An antibody approaching this site on a helix-turn-helix transcriptional regulator from Rhizobium meliloti faced a mixed chemical problem. The site's helices displayed acidic, basic and hydrophobic side chains, while a short loop offered exposed backbone. Charged and polar groups give up water when buried, so any binder had to cover this surface while supplying partners to repay that cost.

The target sequence was: MNQQDCIERLRMRPAPRTFGHYDHNYQTISERQKEIIWLLSTGKEHQDIAEMLGICLMTVTRHLQRAKNATGCPTTTALIAHCLRRGIIQ

The starting antibody Fv was: VH: EVQLVESGGVVVQPGGSLRLSCAASGFTLSRYEMSWVRQAPGKGLEWVSLISEVLSSKYYADSVKGRFTISRDNSKNSLYLQMSSLRAEDTALYYCASGGVYRVGGEKYRMDVWGKGTTVTVSS VL: DIQMTQSPSSLSASVGDRVTITCQASQVVYSDVNWYQQKPGKAPKLLIYDASNLHTGVPSRFSGSGSGTDFTFTISSLQPEDIATYYCQQKDDEPYTFGPGTKVDIK

This is the structural model for those sequences.
Amino acid sequence: MNQQDCIERLRMRPAPRTFGHYDHNYQTISERQKEIIWLLSTGKEHQDIAEMLGICLMTVTRHLQRAKNATGCPTTTALIAHCLRRGIIQ
Amino acid sequence: EVQLVESGGVVVQPGGSLRLSCAASGFTLSRYEMSWVRQAPGKGLEWVSLISEVLSSKYYADSVKGRFTISRDNSKNSLYLQMSSLRAEDTALYYCASGGVYRVGGEKYRMDVWGKGTTVTVSS
Amino acid sequence: DIQMTQSPSSLSASVGDRVTITCQASQVVYSDVNWYQQKPGKAPKLLIYDASNLHTGVPSRFSGSGSGTDFTFTISSLQPEDIATYYCQQKDDEPYTFGPGTKVDIK
């Protein structure tokens, strides 16, 4: 494979998703999920959030996993950053 | 003491609009999760709407989405339910309820305050 | 939406009897279930929160258990003042649906 063929294969890679390209994904994040993500962004821990909302810790974890799945974010840190960059939370 | 008082329930025609009010006393309404729960005559409880104390996020039952709007006025310590496109099945006693968690002396408690309800009748 | 069912829809029992009401969620709600009592002509009252915790001031004859999808509410010794309709409610995911209720009467 020469250098030009390698360059052509790299150019066929999908472009990174842009903010507007994920509108339906960010629209499927529930309002409760946004609130949980916002609380995390202020430094609250999962247990603190569960106690504040009057729900069990596993329910908080499930909301976050659903939000990660909906956005394609592999970690909670990535999820928080994604939501801030996209204006999903402030 | 702590109290919730609903008002605004009347007889209204199908397709009409109505605003329910709920005045809180003895506590600051914006610090708690606030809900509207309704009960049709002879029927069970139906959760209608909620406004969150965290970000004032608003939640609705599917049966009322797009027709009802929950809101709160912190200066009046009051909760509202703006209802539009009313239907016969919206006929019910509407309760205002406070929920959520509060702390006294480091111990956690559940808020559970209900009004007596206000009756909405949708009838031609 | 999460559907809640209750069993039985009504029951009659004698003073002093143990009364058991069950509630089932259409999907996992972990322990996010509350139990309410509603006496005729009155607003509902929270008895049990998070499946098993007694709300402040609630008599110890009331109890709750369960997790996941199956929940049980028990009155260990039925009293005349316990004539009411009892509702479960899930608080796992909005909308926070109620069960259809169980009417409890004294024989």
């Amino acid at each position: 494979m020469n250098q030009q063929d390698c360059i052509e294969r790299l150019r066929m890679r999908p472009a990174p998703r842009t903010f507007g390209h994920y509108d339906h994904n960010y629209q499927t994040i529930s309002e409760r999920q946004k609130e949980i993500i916002w609380l995390l962004s202020t430094g609250k821990e999962h247990q603190d959030i569960a106690e504040m909302l009057g729900i069990c810790l596993m329910t908080v974890t499930r909301h976050l996993q659903r939000a990660k799945n909906a956005t394609g974010c592999p970690t909670t840190t990535a999820l928080i950053a994604h939501c801030l960059r996209r204006g999903i939370i402030q | 003491e702590v109290q919730l008082v609903e008002s605004g329930g009347v007889v209204v025609q199908p397709g009409g609009s109505l605003r329910l009010s709920c005045a809180a006393s003895g506590f600051t309404l914006s610090r708690y999760e606030m809900s509207w729960v309704r009960q049709a005559p002879g029927k069970g409880l139906e959760w209608v709407s909620l406004i969150s104390e965290v970000l004032s996020s608003k939640y609705y039952a599917d049966s009322v989405k797009g027709r009802f709007t929950i809101s709160r006025d912190n200066s009046k310590n009051s909760l509202y339910l703006q209802m539009s496109s009313l239907r016969a099945e919206d006929t019910a006693l509407y309760y205002c309820a406070s929920g959520g968690v509060y702390r006294v002396g480091g111990e956690k408690y559940r808020m559970d305050v209900w009004g007596k309800g206000t009756t909405v009748t949708v009838s031609s | 939406d999460i559907q809640m069912t209750q069993s039985p829809s009504s029951l009659s029992a004698s003073v002093g009897d143990r009364v058991t009401i069950t509630c089932q969620a259409s999907q996992v709600v972990y322990s996010d279930v509350n139990w309410y009592q509603q006496k005729p002509g009155k607003a509902p009252k929270l008895l049990i929160y998070d499946a098993s915790n007694l709300h402040t001031g609630v008599p110890s004859r009331f109890s709750g258990s369960g997790s996941g999808t199956d929940f049980t509410f028990t009155i260990s010794s039925l009293q005349p003042e316990d004539i009411a309709t009892y509702y479960c409610q899930q608080k796992d995911d909005e909308p926070y649906t109620f069960g259809p209720g169980t009417k409890v009467d004294i024989k």

All structures and outcomes were computed, and nothing was measured in a laboratory. Heavy- and light-chain residues carry the prefixes H: and L:, target residues carry none, and numbering runs sequentially along each chain rather than by an antibody convention. Each variant was made from, and compared with, the best design so far, called the template.

In the starting model, CDR-H2 lay against Glu35, Trp38 and Leu39, while CDR-H3 formed salt bridges with Glu51. CDR-L1 covered the stretch from Ile55 to Arg62, and the acidic residues of CDR-L3 paired with Arg32, Arg62 and Arg66.

The mutation L:D32F, in CDR-L1, ranked far lower than the starting design. L:Asp32 had rested against Ile55 and hydrogen-bonded to Thr59 and the backbone of Cys56. With phenylalanine, the complex could not be modelled with confidence. A bulky ring can make neither hydrogen bond, so it probably left those polar groups unsatisfied and may also have crowded the loop.

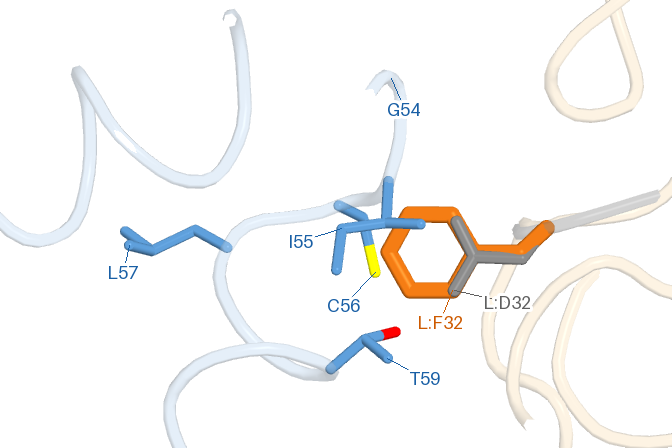
L:D32F, with the variant overlaid on the earlier pose, is shown near Ile55, Cys56 and Thr59 (old side chain gray, new one orange, target residues blue). These views use one predicted model apiece and draw its polar contacts as dashes; the text follows the consensus of the predictions, so the two can differ.

With L:Y30F, also in CDR-L1, the design ranked higher and became the template. The tyrosine had nestled against Cys56, Met58, Thr59 and Arg62, and phenylalanine kept the same neighbors, so the contacts alone did not explain the gain. The hydroxyl had no hydrogen bond to the target, and removing it may have made the ring cheaper to bury.

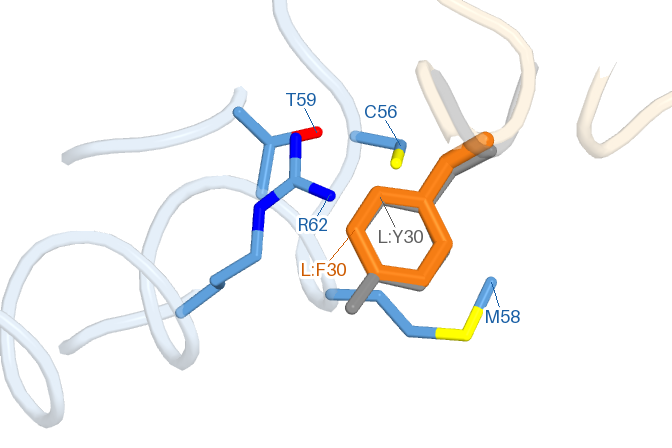
L:Y30F is shown with Cys56, Met58, Thr59 and Arg62.

In CDR-H2, H:S57L ranked far lower. H:Ser57 had sat against Glu35 and hydrogen-bonded to it, whereas the leucine variant gave no reliable binding geometry. A hydroxyl suits a carboxylate as a compact hydrogen-bond donor. Leucine would probably have screened that charge from water while offering it nothing in return.

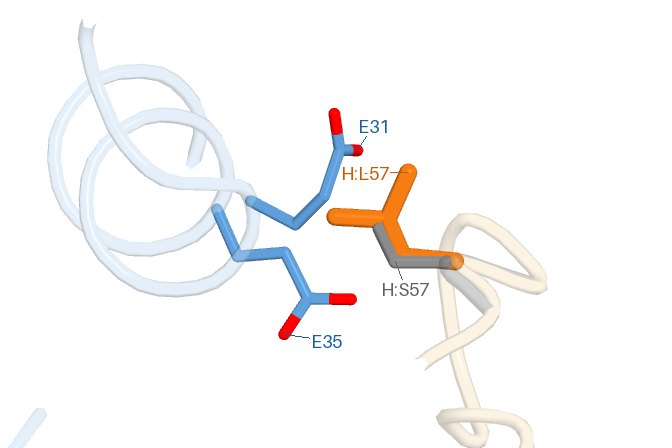
H:S57L, with the variant overlaid on the earlier pose, is shown near Glu31 and Glu35.

Next door, H:K58W also ranked far lower. H:Lys58 had only grazed Glu31, yet with tryptophan the antibody could no longer be placed confidently on the target. So faint a contact did not account for the result. The positive charge may have helped at a distance, or the indole may have disturbed the loop between H:Ser57 and H:Tyr59, both of which engaged the target.

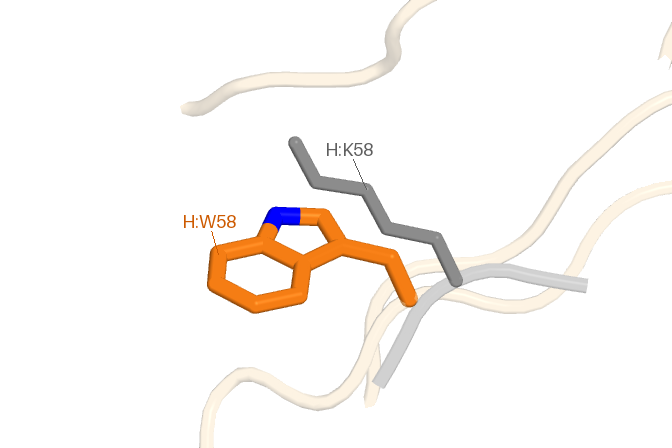
H:K58W is shown with no target residue close enough to be drawn.

The variant H:S52E fell far below the template. H:Ser52, another CDR-H2 residue, had also hydrogen-bonded to Glu35, and no trustworthy complex emerged once it was replaced. The mutation exchanged a small donor for a longer, negatively charged side chain, which would be expected to repel Glu35.

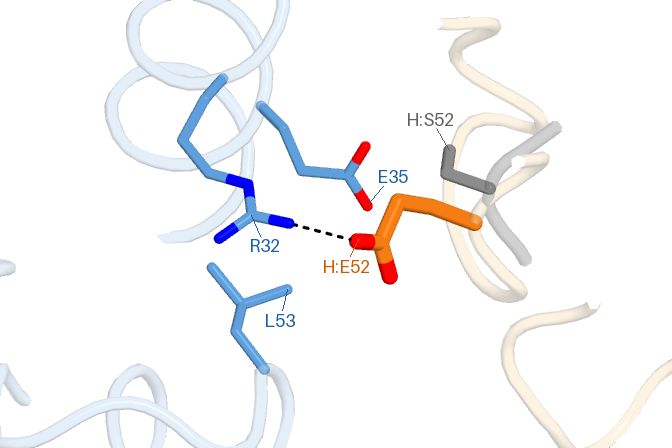
H:S52E is shown with Arg32, Glu35 and Leu53.

The CDR-L3 mutation L:Y96R ranked far higher and was carried forward. L:Tyr96 had hydrogen-bonded to Arg32, and the new arginine put a positive charge close to that same residue, ordinarily an unfavorable arrangement. Elsewhere, however, the backbone of H:Leu55 gained a hydrogen bond to Glu35, L:Lys91 gained one to the backbone of Gly54, and H:Lys108 recovered a salt bridge with Glu51 seen in the starting model. The benefit may therefore have come from a resettling of the wider interface, with acidic residues such as L:Glu94 tempering the repulsion. The local contact did not explain it.

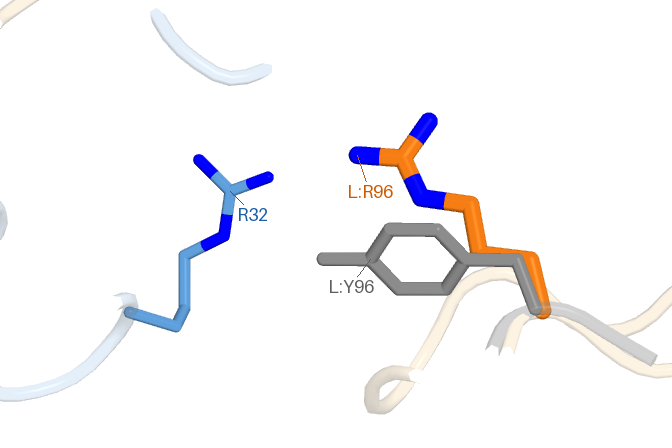
L:Y96R is shown with Arg32.

Introducing L:V28R into CDR-L1 lowered the ranking. L:Val28 had hydrogen-bonded to Arg62 through its backbone, but the arginine made only glancing contact, and H:Arg103 lost its salt bridge with Glu51. Repulsion from Arg62 may have displaced the loop. Even a bond made by the backbone evidently depended on the side chain attached to it.

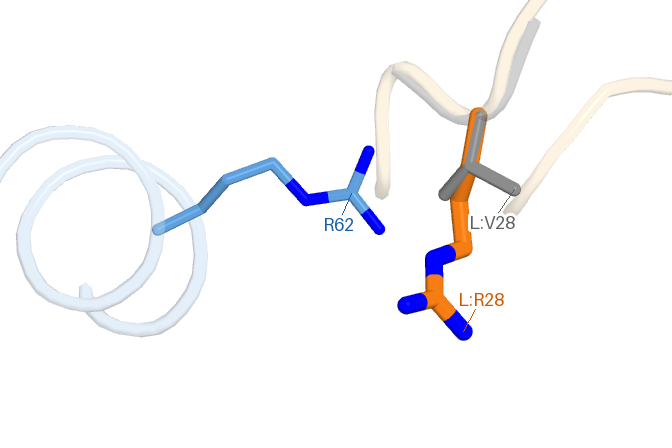
L:V28R, with the old binder overlaid on the new pose, is shown near Arg62.

H:E53Y, in CDR-H2, left the ranking about where it was, and the template was retained. The glutamate had merely brushed Met52. Tyrosine hydrogen-bonded to that residue's backbone, and H:Lys108 came to lie against Glu51. A new hydrogen bond often only replaces one made with water, which may be why the added contacts brought no clear benefit.

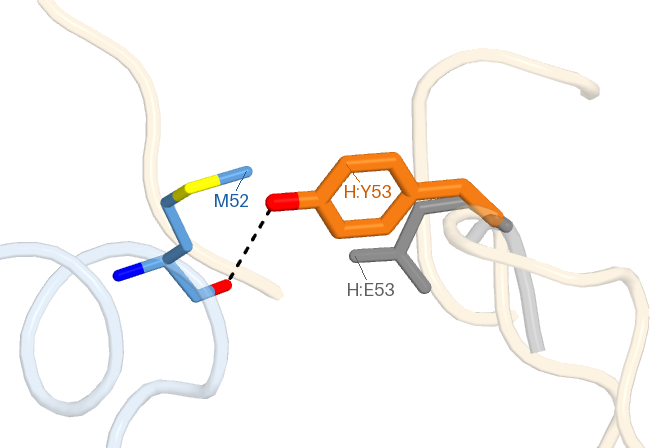
H:E53Y is shown with Met52.

The variant L:K91T, in CDR-L3, ranked far lower. The long side chain of L:Lys91 had reached the backbone of Gly54, while threonine instead hydrogen-bonded to Arg32 through its own backbone. H:Leu55 also lost its backbone bond to Glu35. Threonine was probably too short to span the gap, and the loss of both bonds that had newly appeared with L:Y96R supported the idea that they mattered.

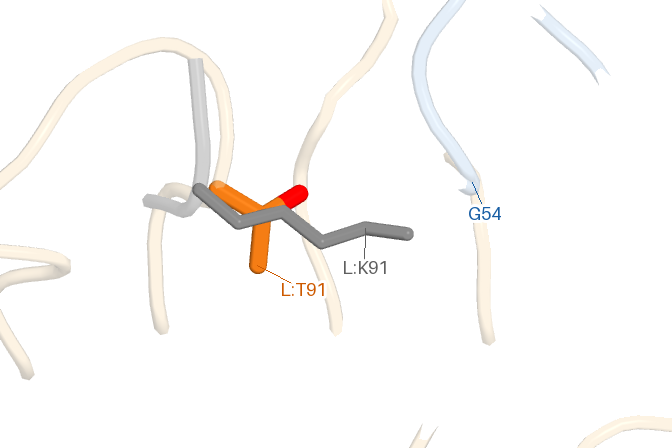
L:K91T is shown with Gly54.

Returning to CDR-L1, L:F30G sent the design far down the ranking. L:Phe30 had covered Cys56, Met58, Thr59 and Arg62, and with glycine the predicted placement became unreliable. Glycine removed the whole contact surface and would also have loosened the loop. Together with L:Y30F, this suggested that the ring was valuable and the hydroxyl dispensable.

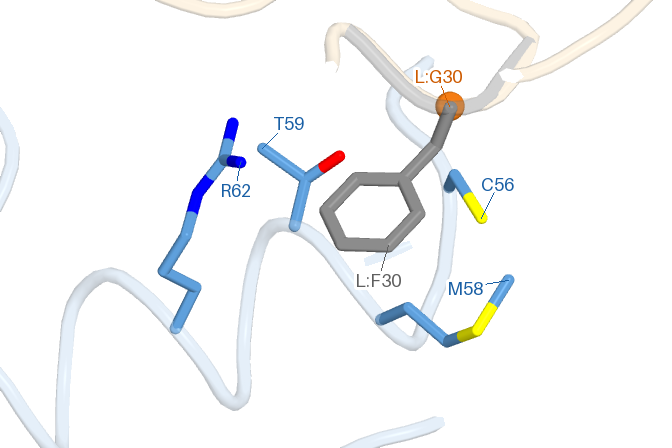
L:F30G, with the variant overlaid on the earlier pose, is shown near Cys56, Met58, Thr59 and Arg62.

For H:L50Y, at the base of CDR-H2, the ranking was lower. Leucine had scarcely reached Arg32, whereas tyrosine hydrogen-bonded to it, and H:Tyr59 gained a bond to Glu35. Against this, H:Leu55 lost its backbone bond to Glu35, and H:Lys108 stayed against Glu51 but lost the salt bridge. The larger ring appeared to buy new contacts at the expense of better ones.

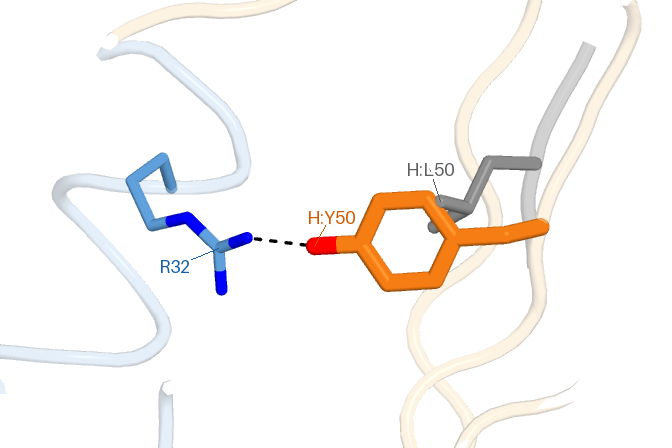
H:L50Y is shown with Arg32.

The CDR-H2 variant H:V54I ranked higher and took over as the template. Valine had lain against Glu35, Trp38 and Leu39, and isoleucine preserved those contacts while extending to Leu53. Both side chains are beta-branched, so the extra carbon probably filled more of this hydrophobic patch with little change to the loop.

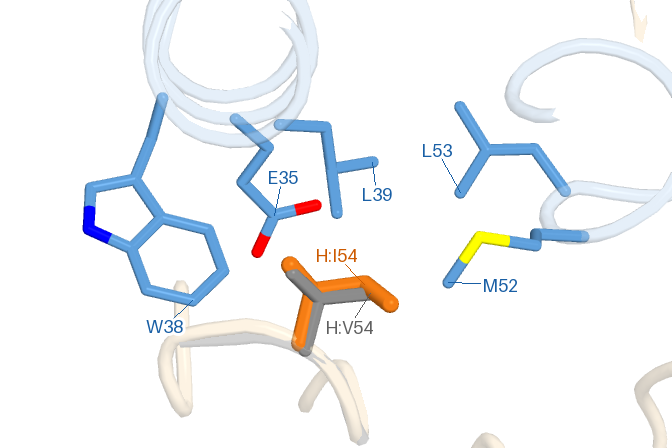
H:V54I is shown with Glu35, Trp38, Leu39, Met52 and Leu53.

With L:D93A, in CDR-L3, the design ranked lower. L:Asp93 had leaned against His63 in the template, and had paired with Arg66 in the starting model. Alanine made no lasting contact with the target. In addition, L:Asp92 lost its backbone hydrogen bond to His63, and H:Glu33 its salt bridge with Arg32. The aspartate may have both complemented this basic surface and held the neighboring backbone in place.

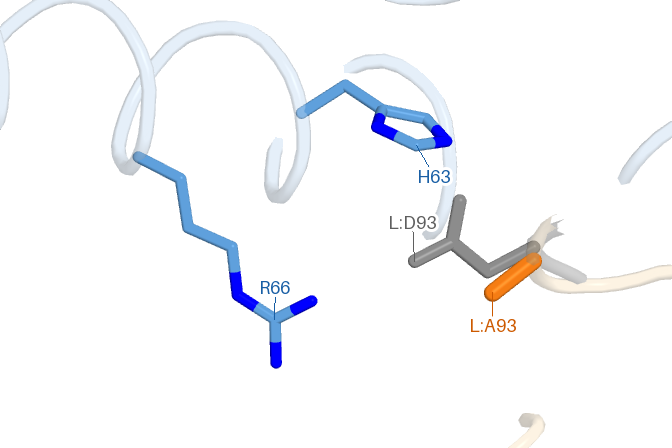
L:D93A is shown with His63 and Arg66.

L:V29P, in CDR-L1, ranked below the template. Valine had made marginal contact with Arg62, and proline was similarly marginal against Thr59 and Arg62, so the contacts offered little explanation. Proline restricts the backbone and removes an amide hydrogen, which could have strained the loop between L:Val28 and L:Phe30.

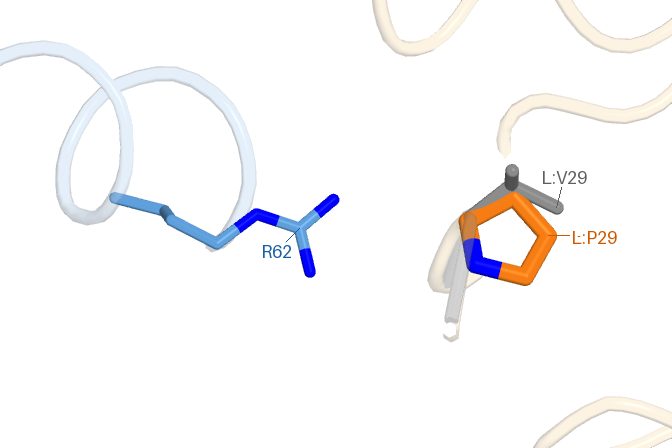
L:V29P is shown with Arg62.

The CDR-L3 mutation L:D92A ranked higher and was kept. L:Asp92 had formed a hydrogen bond with Thr59, a salt bridge with Arg62 and a backbone hydrogen bond with His63. Alanine retained only the backbone bond. H:Glu33 lost its salt bridge with Arg32, while L:Asp32 gained close contact with Cys56. These changes did not readily explain the improvement. Possibly the carboxylate had cost more to desolvate than it repaid, or had competed with L:Asp32 around Thr59.

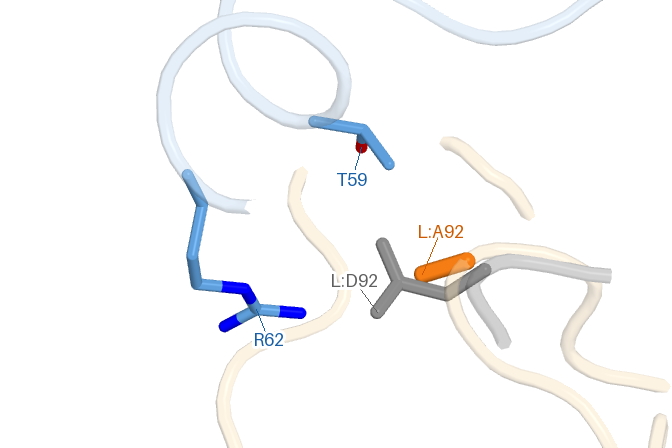
L:D92A is shown with Thr59 and Arg62.

The best design thus combined L:Y30F, L:Y96R, H:V54I and L:D92A. It ranked far higher than the starting design, and its interface was predicted with confidence.

Its sequence was: VH: EVQLVESGGVVVQPGGSLRLSCAASGFTLSRYEMSWVRQAPGKGLEWVSLISEILSSKYYADSVKGRFTISRDNSKNSLYLQMSSLRAEDTALYYCASGGVYRVGGEKYRMDVWGKGTTVTVSS VL: DIQMTQSPSSLSASVGDRVTITCQASQVVFSDVNWYQQKPGKAPKLLIYDASNLHTGVPSRFSGSGSGTDFTFTISSLQPEDIATYYCQQKADEPRTFGPGTKVDIK

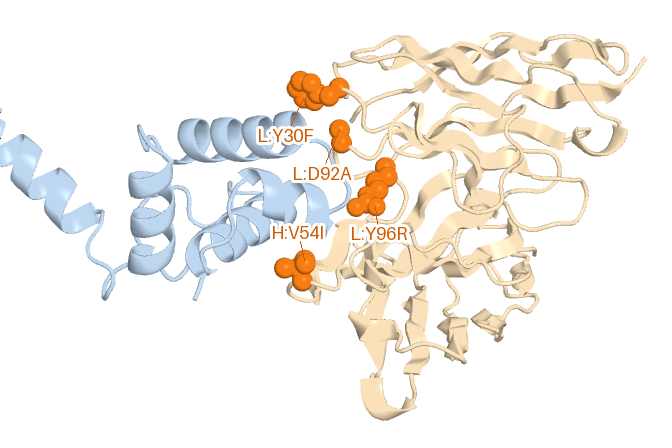
The whole final complex is shown with the target pale blue, the binder pale orange and the side chains that differ from the start as orange spheres.

The predictions favored a binder that met each part of this target with closely fitted chemistry. The hydrophobic contacts were carried by H:Ile54 and H:Leu55 around Trp38, with the isoleucine reaching Leu39 and Leu53, and by an aromatic ring, preferably phenylalanine, at L:30 against Cys56, Met58, Thr59 and Arg62. Glu35 was best served by small hydroxyl donors at H:52 and H:57. The target's loop called for a long donor, L:Lys91, to reach Gly54, and a short acceptor, L:Asp32, for Cys56 and the nearby Thr59. In the final model, H:Arg103 and H:Lys108 paired with Glu51, L:Asp93 with Arg66, and L:Glu94 with Arg32, which H:Tyr59 also covered.

Charge pairing alone was an incomplete guide, since the predictions preferred arginine at L:96 despite Arg32, and alanine at L:92 despite a lost salt bridge. They disfavored replacing the fitted polar residues with hydrophobic bulk, placing an acid beside Glu35 or an arginine at L:28, and cutting back the side chains at L:30, L:91 or L:93. Large rings at H:50 and H:58 and proline at L:29 were also best avoided, probably because they disturbed neighbors that were already well placed.